Side-chain changes in a nanobody directed at an Rv0428c-like SH3 domain protein

The target is a histone acetyltransferase Rv0428c-like SH3 domain-containing protein from Micrococcaceae.

Target sequence: MLNIDDLRPGDRVVLRYRLDQPAPTGHGETLTDALGEIVTVTETSVSVQTRREVVTVKRSRITHAKRVPPPPPRRARRPQQQ

Starting nanobody sequence, numbered sequentially along the chain: EVQLVESGGGVVQPGGSLRLSCAASGFNVEHYYLYWYRQAAGIERELIAAIDIFDFTYYVDSVKGRFTISRDNSENTMYLQMNSLRAEDTGLYYCARPKEYGFPPLGDKDNLSWGQGTLVTVSS

A model of the two together, with the target as the first chain:
């Protein structure tokens, strides 16, 4: 697991964080993930460029963070298996 | 190329235990959501357990408390420990990974890569 204080712009991460309100289904605290490259880190927030959008997450809501490698190319194949 | 190879299936008596393995190649198990599905004869594959990249786990009610999903990143392998087996646990067990790197909804079978399956038979 990555220490939240170690997050830097340019890191590719998954951030798991609490949403502002419980899910409509009533299943307790709602968590979600943001996957992408960190573009901004402030004292109070981390912004992540996902495939579709920039997601800004309050640091106080982040429960887990992990650096992840870039996505593999679509054709990242091995030679024939034995 | 992404491959998943299940093993560890066999014949056991009710109340017995088995440990299934899912050996992965072409990706690191550490970075992907991973799933176990099972398929009884005449039924569609059903999700039974999942583990996310932060090691949070999900189980359907019928296996909760009896089955444990885990992974060993150093061996690049996921496991399913099955205890207190019952006749209704008989079926073909598959491990799976999302086709694309991301966070798909649970139960989205169309976007998964699958292993070949390993057969579990609980004799009654």
């Amino acid at each position: 697991m990555l220490n939240i204080d170690d997050l830097r712009p340019g890191d590719r991460v998954v951030l798991r964080y609490r949403l502002d309100q419980p899910a409509p289904t009533g299943h307790g605290e709602t968590l979600t993930d943001a996957l992408g490259e960190i573009v901004t880190v402030t004292e109070t927030s981390v912004s992540v460029q996902t495939r579709r959008e920039v997601v800004t997450v309050k640091r106080s809501r982040i429960t887990h963070a992990k650096r992840v490698p870039p996505p593999p190319p679509r054709r990242a194949r091995r030679p024939q298996q034995q | 190329e992404v491959q998943l190879v299940e093993s560890g299936g066999g014949v056991v008596q009710p109340g017995g235990s088995l440990r299934l393995s899912c050996a992965a190649s072409g990706f690191n198990v550490e970075h992907y959501y991973l799933y176990w599905y099972r398929q009884a004869a005449g039924i569609e594959r059903e999700l039974i357990a999942a583990i996310d990249i932060f090691d949070f786990t999900y189980y359907v009610d019928s296996v909760k408390g009896r089955f444990t999903i885990s992974r060993d990143n150093s061996e690049n392998t996921m496991y399913l420990q099955m205890n207190s087996l019952r006749a209704e646990d008989t079926g073909l067990y598959y491990c799976a990974r999302p086709k694309e790197y991301g966070f798909p909804p649970l139960g989205d079978k169309d976007n998964l890569s699958w292993g070949q399956g390993t057969l579990v038979t609980v004799s009654s």

All structures and shifts in binding described here are computed predictions, not measurements.

The first variant carries F54E in the nanobody's CDR2, where F54 lies against target residues M1, V14, R16, H64, A65 and K66. Engineered into the starting design, the change is predicted to loosen binding. The variant cannot be placed reliably on the target. Although R16 and K66 are basic, glutamate probably cannot replace a ring that covers nonpolar surface. The starting design remains the running best.

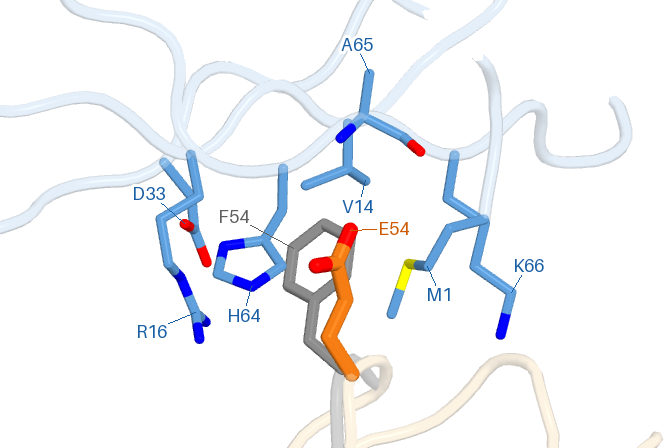
F54E is laid onto the earlier pose near target V14, R16, H64 and K66, with the old side chain gray, the new one orange and target residues blue. Here and below, any dashes link polar atoms that lie close in one sampled model; the text goes by what most predictions agree on, which may be fewer bonds.

The next variant, F54N, puts a neutral amide in place of the same ring. If it goes ahead, the running best is expected to remain the better binder, so it is set aside. Again no dependable pose emerges, which suggests that the loss of the ring matters even when no charge is introduced.

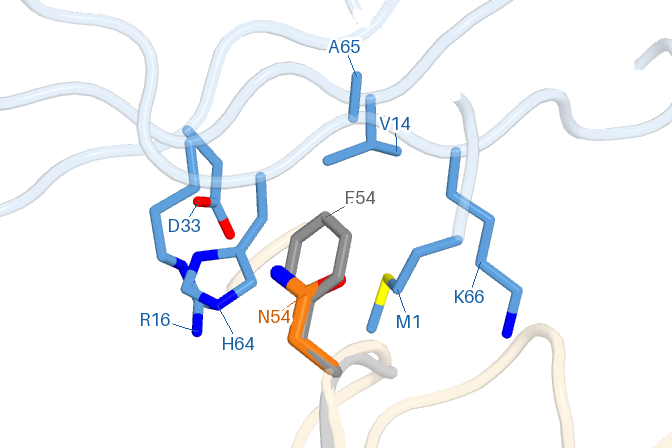
F54N is laid onto the earlier pose near target V14, R16, H64 and K66.

Y33R, D52E, F56S and Y101D together span all three CDRs. Binder Y33 hydrogen-bonds to target R16 and D33, binder D52 forms a salt bridge with R16, binder F56 rests on target R16 and H64, and binder Y101 meets target V68. This variant's modelled grip is looser than before, and it is dropped. Its pose is uncertain, and no single change can be blamed.

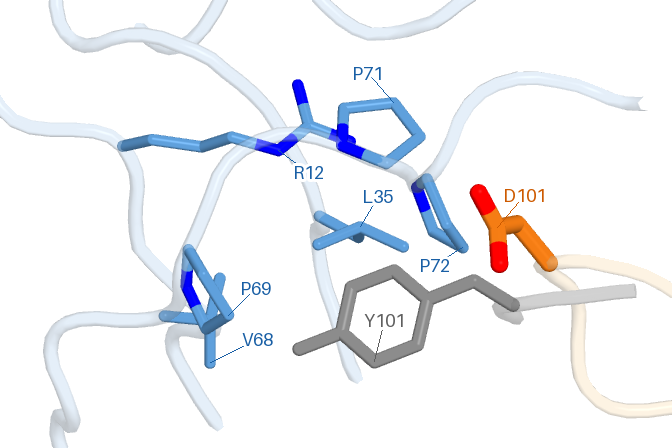
Y101D is laid onto the earlier pose near target R12, L35, V68 and P71.

Consider H31F in CDR1, where the histidine touches target P69. Relative to the running best, predicted affinity is raised, and this variant takes its place. F31 keeps the P69 contact and also reaches target K66 and V68, while binder Y101 gains target P71. The larger, less polar ring probably suits a surface made of valine, proline and the hydrocarbon stem of lysine.

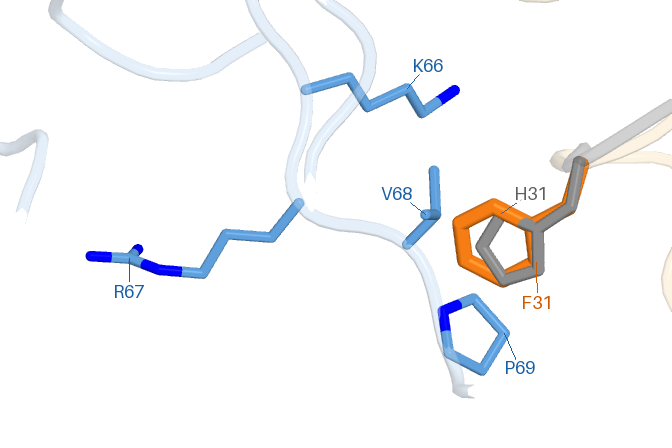
H31F is shown with target K66, R67, V68 and P69.

The next variant combines D52S and F54H in CDR2 with P98E and E100A in CDR3. Binder D52 pairs with target R16 and F54 covers the patch around target V14, whereas P98 has no lasting contact and E100 only grazes target R74. Due to these changes, the predicted interaction is severely undermined, and none is kept. No reliable pose is found, though the CDR2 changes are the likelier cause because those residues have more to lose.

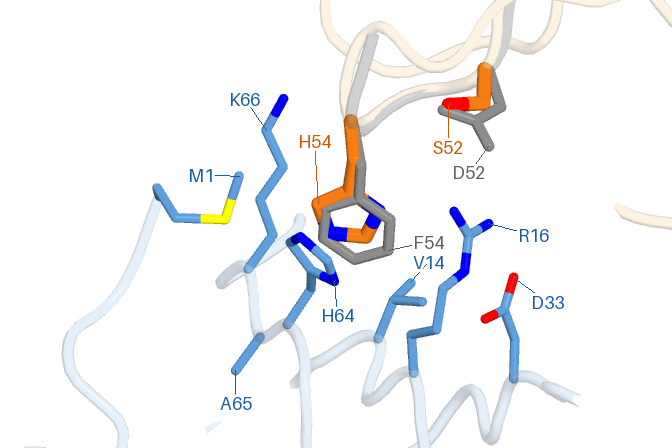
F54H and D52S are laid onto the earlier pose near target V14, R16 and H64.

Y101F removes the hydroxyl from a CDR3 ring that now contacts target R12, L35, V68 and P71. Engineered into the running best, it roughly preserves predicted binding and is not adopted. F101 retains L35 and V68, loses R12 and P71, and picks up target V14. The hydroxyl appears to offer little net benefit.

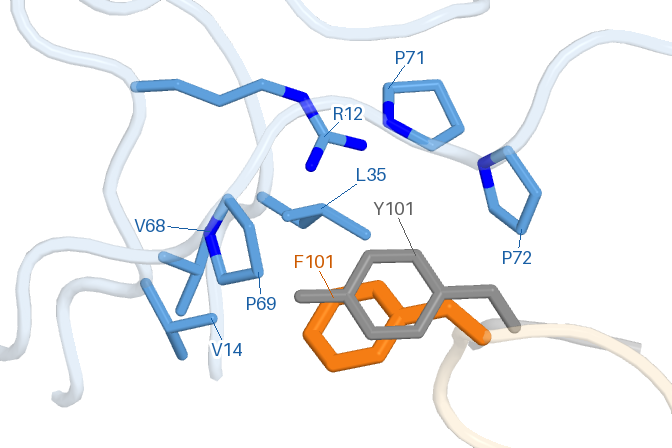
Y101F is shown with target R12, V14, L35, V68 and P71.

I53E alters a CDR2 residue that sits against target V14 and makes a backbone hydrogen bond with target K66. If it goes ahead, the running best is predicted to be the better binder, so I53 stays. The new contacts cannot be assigned, but placing a carboxylate against valine is plausibly costly.

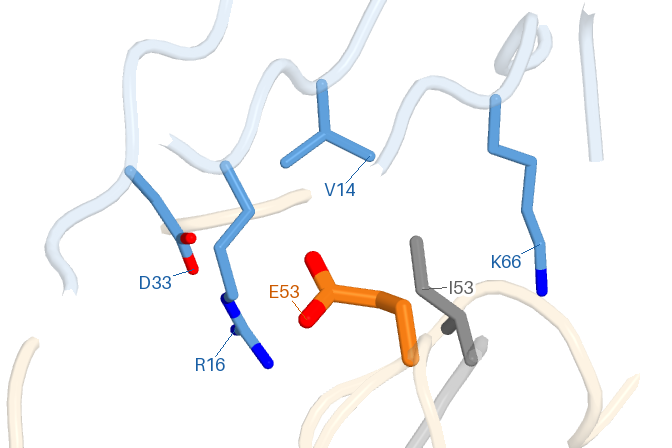
I53E is shown with target V14, R16, D33 and K66.

F54H replaces the phenyl ring lying over target V14, R16 and H64 to K66 with an imidazole. The variant's predicted grip is far looser than before, and it is discarded. No trustworthy pose results. An aromatic ring alone seems insufficient here when it is smaller and more polar. This change could by itself account for the loss in the earlier combination containing it.

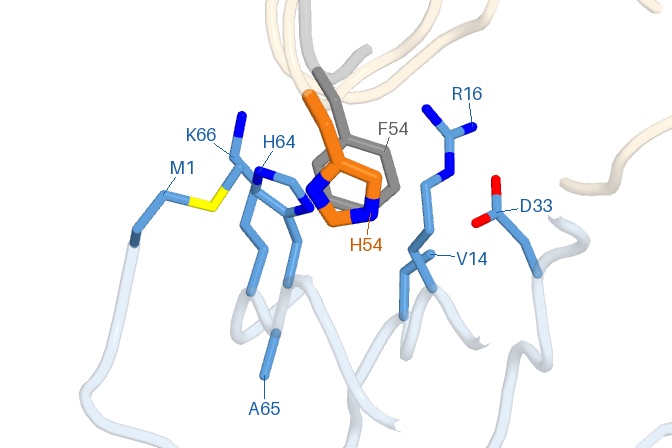
F54H is shown with target V14, R16, H64, A65 and K66.

Consider F31D, D52S, E100D and Y101F together. Binder F31 lies on target K66, V68 and P69, D52 pairs with target R16, E100 brushes target R74, and Y101 contacts the surface around target L35. Computed affinity is sharply lowered, and the running best stands. The complex has no well-defined pose. Since Y101F alone is about neutral, suspicion falls mainly on removing the F31 ring or the D52 charge.

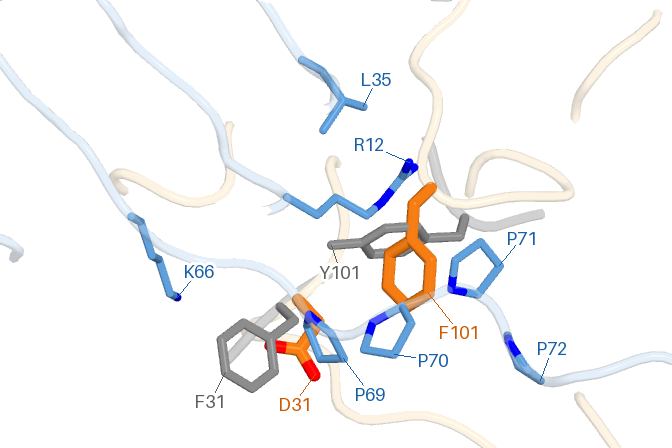
Y101F and F31D are shown with target R12, L35, K66, P69 and P71.

F54N returns, now in the F31 background, where F54 still covers the patch around target V14 and H64. Due to this change, the modelled interaction is greatly undermined, and F54 is retained. The variant again lacks a credible pose, so the extra packing at binder position 31 apparently cannot compensate.

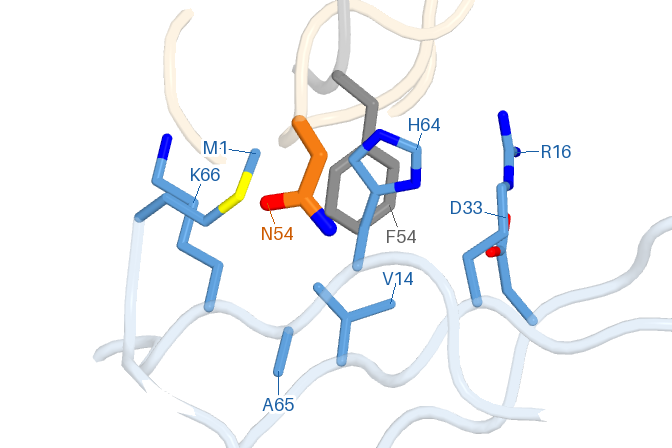
F54N is shown with target V14, R16, H64, A65 and K66.

Another variant joins N28T and F31N in CDR1 with P104S and L106Y in CDR3. Of the original residues, only F31 touches the target consistently, at K66, V68 and P69. Engineered into the running best, the set loosens predicted binding and is rejected. The pose shifts, and N31 reaches only P69. Binder Y106 meets target H27 and I53 gains packing with target K66, but binder E30 loses its packing and salt bridge with K66, and F103 leaves target V14. Reduced coverage at position 31 is a plausible cause, though it is not isolated.

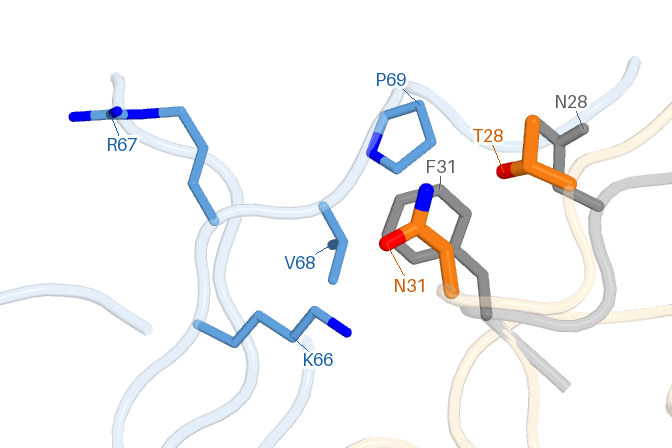
F31N and N28T are shown with target K66, V68 and P69.

Y33E, F54Q, F56Q and F103L each replace an aromatic binder residue. Y33 bonds to target R16 and D33, F54 covers its usual patch, F56 leans on target H64, and F103 contacts target V14, D33 and L35. If these changes go ahead, the running best is expected to be much the better binder, so it is kept. No pose can be trusted, but F54Q fits the pattern of other polar replacements at that position.

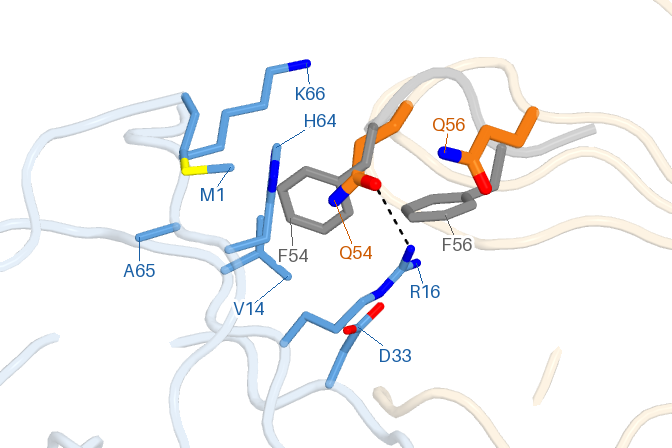
F54Q and F56Q are shown with target V14, R16, H64 and K66.

N28S and Y33S in CDR1 are next combined with Y101P and P104I in CDR3. Binder N28 and P104 have no stable contacts, Y33 bonds to target R16 and D33, and Y101 touches target R12, L35, V68 and P71. This variant's predicted grip is far tighter than before, and it becomes the running best.

In a shifted pose, P101 lies along target P69, P70 and P71 and makes a backbone hydrogen bond with R12. S28 and S33 make no lasting contact, and I104 only skims target V14, R16 and D33. Binder I53 gains packing with target K66, while F103 loses V14. Proline against a proline-rich loop may offer a snug, rigid fit, and a smaller residue at 33 may allow the shift, but their contributions are not separated.

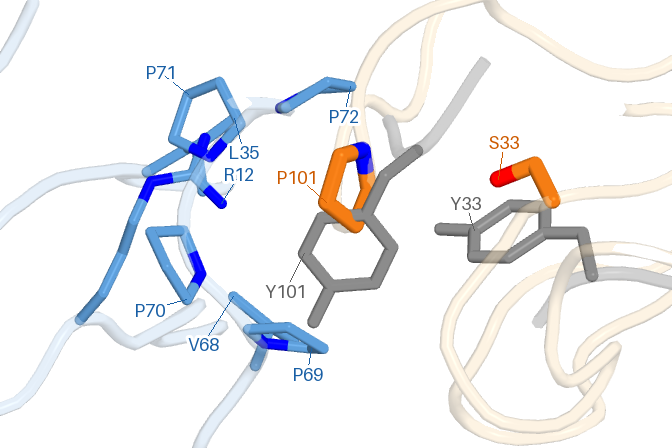
Y101P and Y33S are shown with target R12, P69, P70 and P71.

Consider F31S, E100I, P101L and I104P. Binder F31 covers target K66, V68 and P69, and E100 now forms a salt bridge with target R12 and touches P71. Binder P101 engages R12 and the target prolines, while I104 makes only glancing contact. Predicted affinity is greatly lowered, and the changes are not kept. S31 touches only P69, and I100 and P104 have no stable partners. L101 contacts V68 and P69 without the bond to R12. The loss probably reflects a weaker hold on both R12 and the target loop.

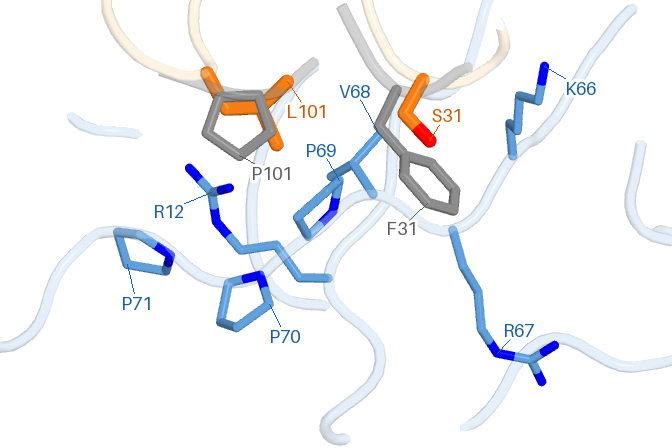
P101L and F31S are shown with target R12, K66, V68, P69 and P71.

F56T changes a CDR2 residue whose ring rests on target H64. Due to this change, the computed interaction is undermined, and F56 stays. T56 forms a hydrogen bond with target R16, but this apparently does not repay the lost packing against the histidine.

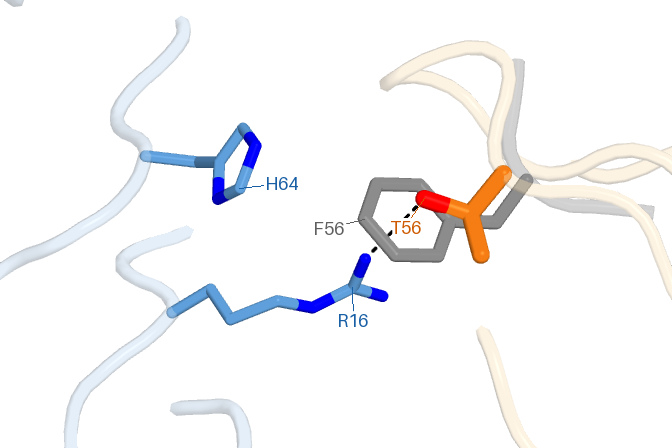
F56T is shown with target R16 and H64.

E30D in CDR1 accompanies I53M, F54R and F56M in CDR2. Binder E30 holds target K66 through packing, a salt bridge and a backbone hydrogen bond, and the CDR2 residues together cover target V14, R16 and H64 to K66. Engineered into the running best, the set is predicted to loosen binding greatly and is dropped. With no reliable pose the cause is uncertain, although F54R would put a positive charge near R16 and K66 as well as removing the ring.

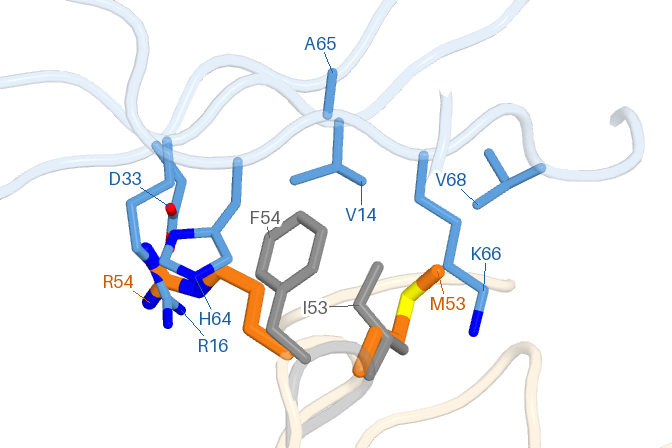
F54R and I53M are laid onto the earlier pose near target V14, R16, H64 and K66.

D52W replaces the CDR2 aspartate that pairs with target R16. If it goes ahead, the running best is predicted to be by far the better binder, so D52 is kept. The variant cannot be positioned with confidence. Tryptophan cannot form the salt bridge and may also crowd the interface, and either effect could explain the result.

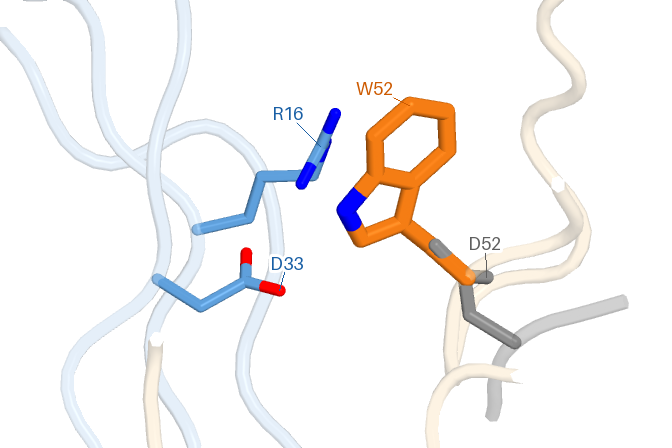
D52W is shown with target R16 and D33.

The overall best design carries N28S, H31F, Y33S, Y101P and P104I. It is predicted to bind far better than the starting nanobody, and its interface is modelled with moderate confidence.

Final sequence: EVQLVESGGGVVQPGGSLRLSCAASGFSVEFYSLYWYRQAAGIERELIAAIDIFDFTYYVDSVKGRFTISRDNSENTMYLQMNSLRAEDTGLYYCARPKEPGFIPLGDKDNLSWGQGTLVTVSS

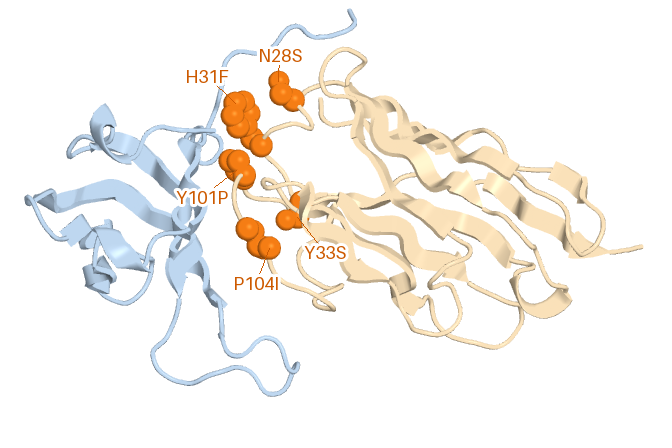
The final complex is shown with the target pale blue, the binder pale orange and the side chains that differ from the start as orange spheres.

The predictions favor a binder that covers the target's strand residues V14, R16 and H64 to K66 with nonpolar CDR2 side chains. The clearest preference is for phenylalanine at 54, supported by isoleucine at 53 and phenylalanine at 56. Along the target's V68 to P71 loop, they favor phenylalanine at binder position 31 and the combination that includes proline at 101, in which the hydrogen bonds of binder Y33 are dispensable. Acidic binder residues complete the modelled interface, with E30, D52 and E100 pairing with target K66, R16 and R12, respectively, although only D52 is tested alone.

The predictions disfavor polar or charged replacements at binder positions 31, 53, 54 and 56, and a bulky residue in place of D52. Although this face of the target is rich in arginine and lysine, the favored designs place their acids beside the nonpolar contacts and keep those contacts intact.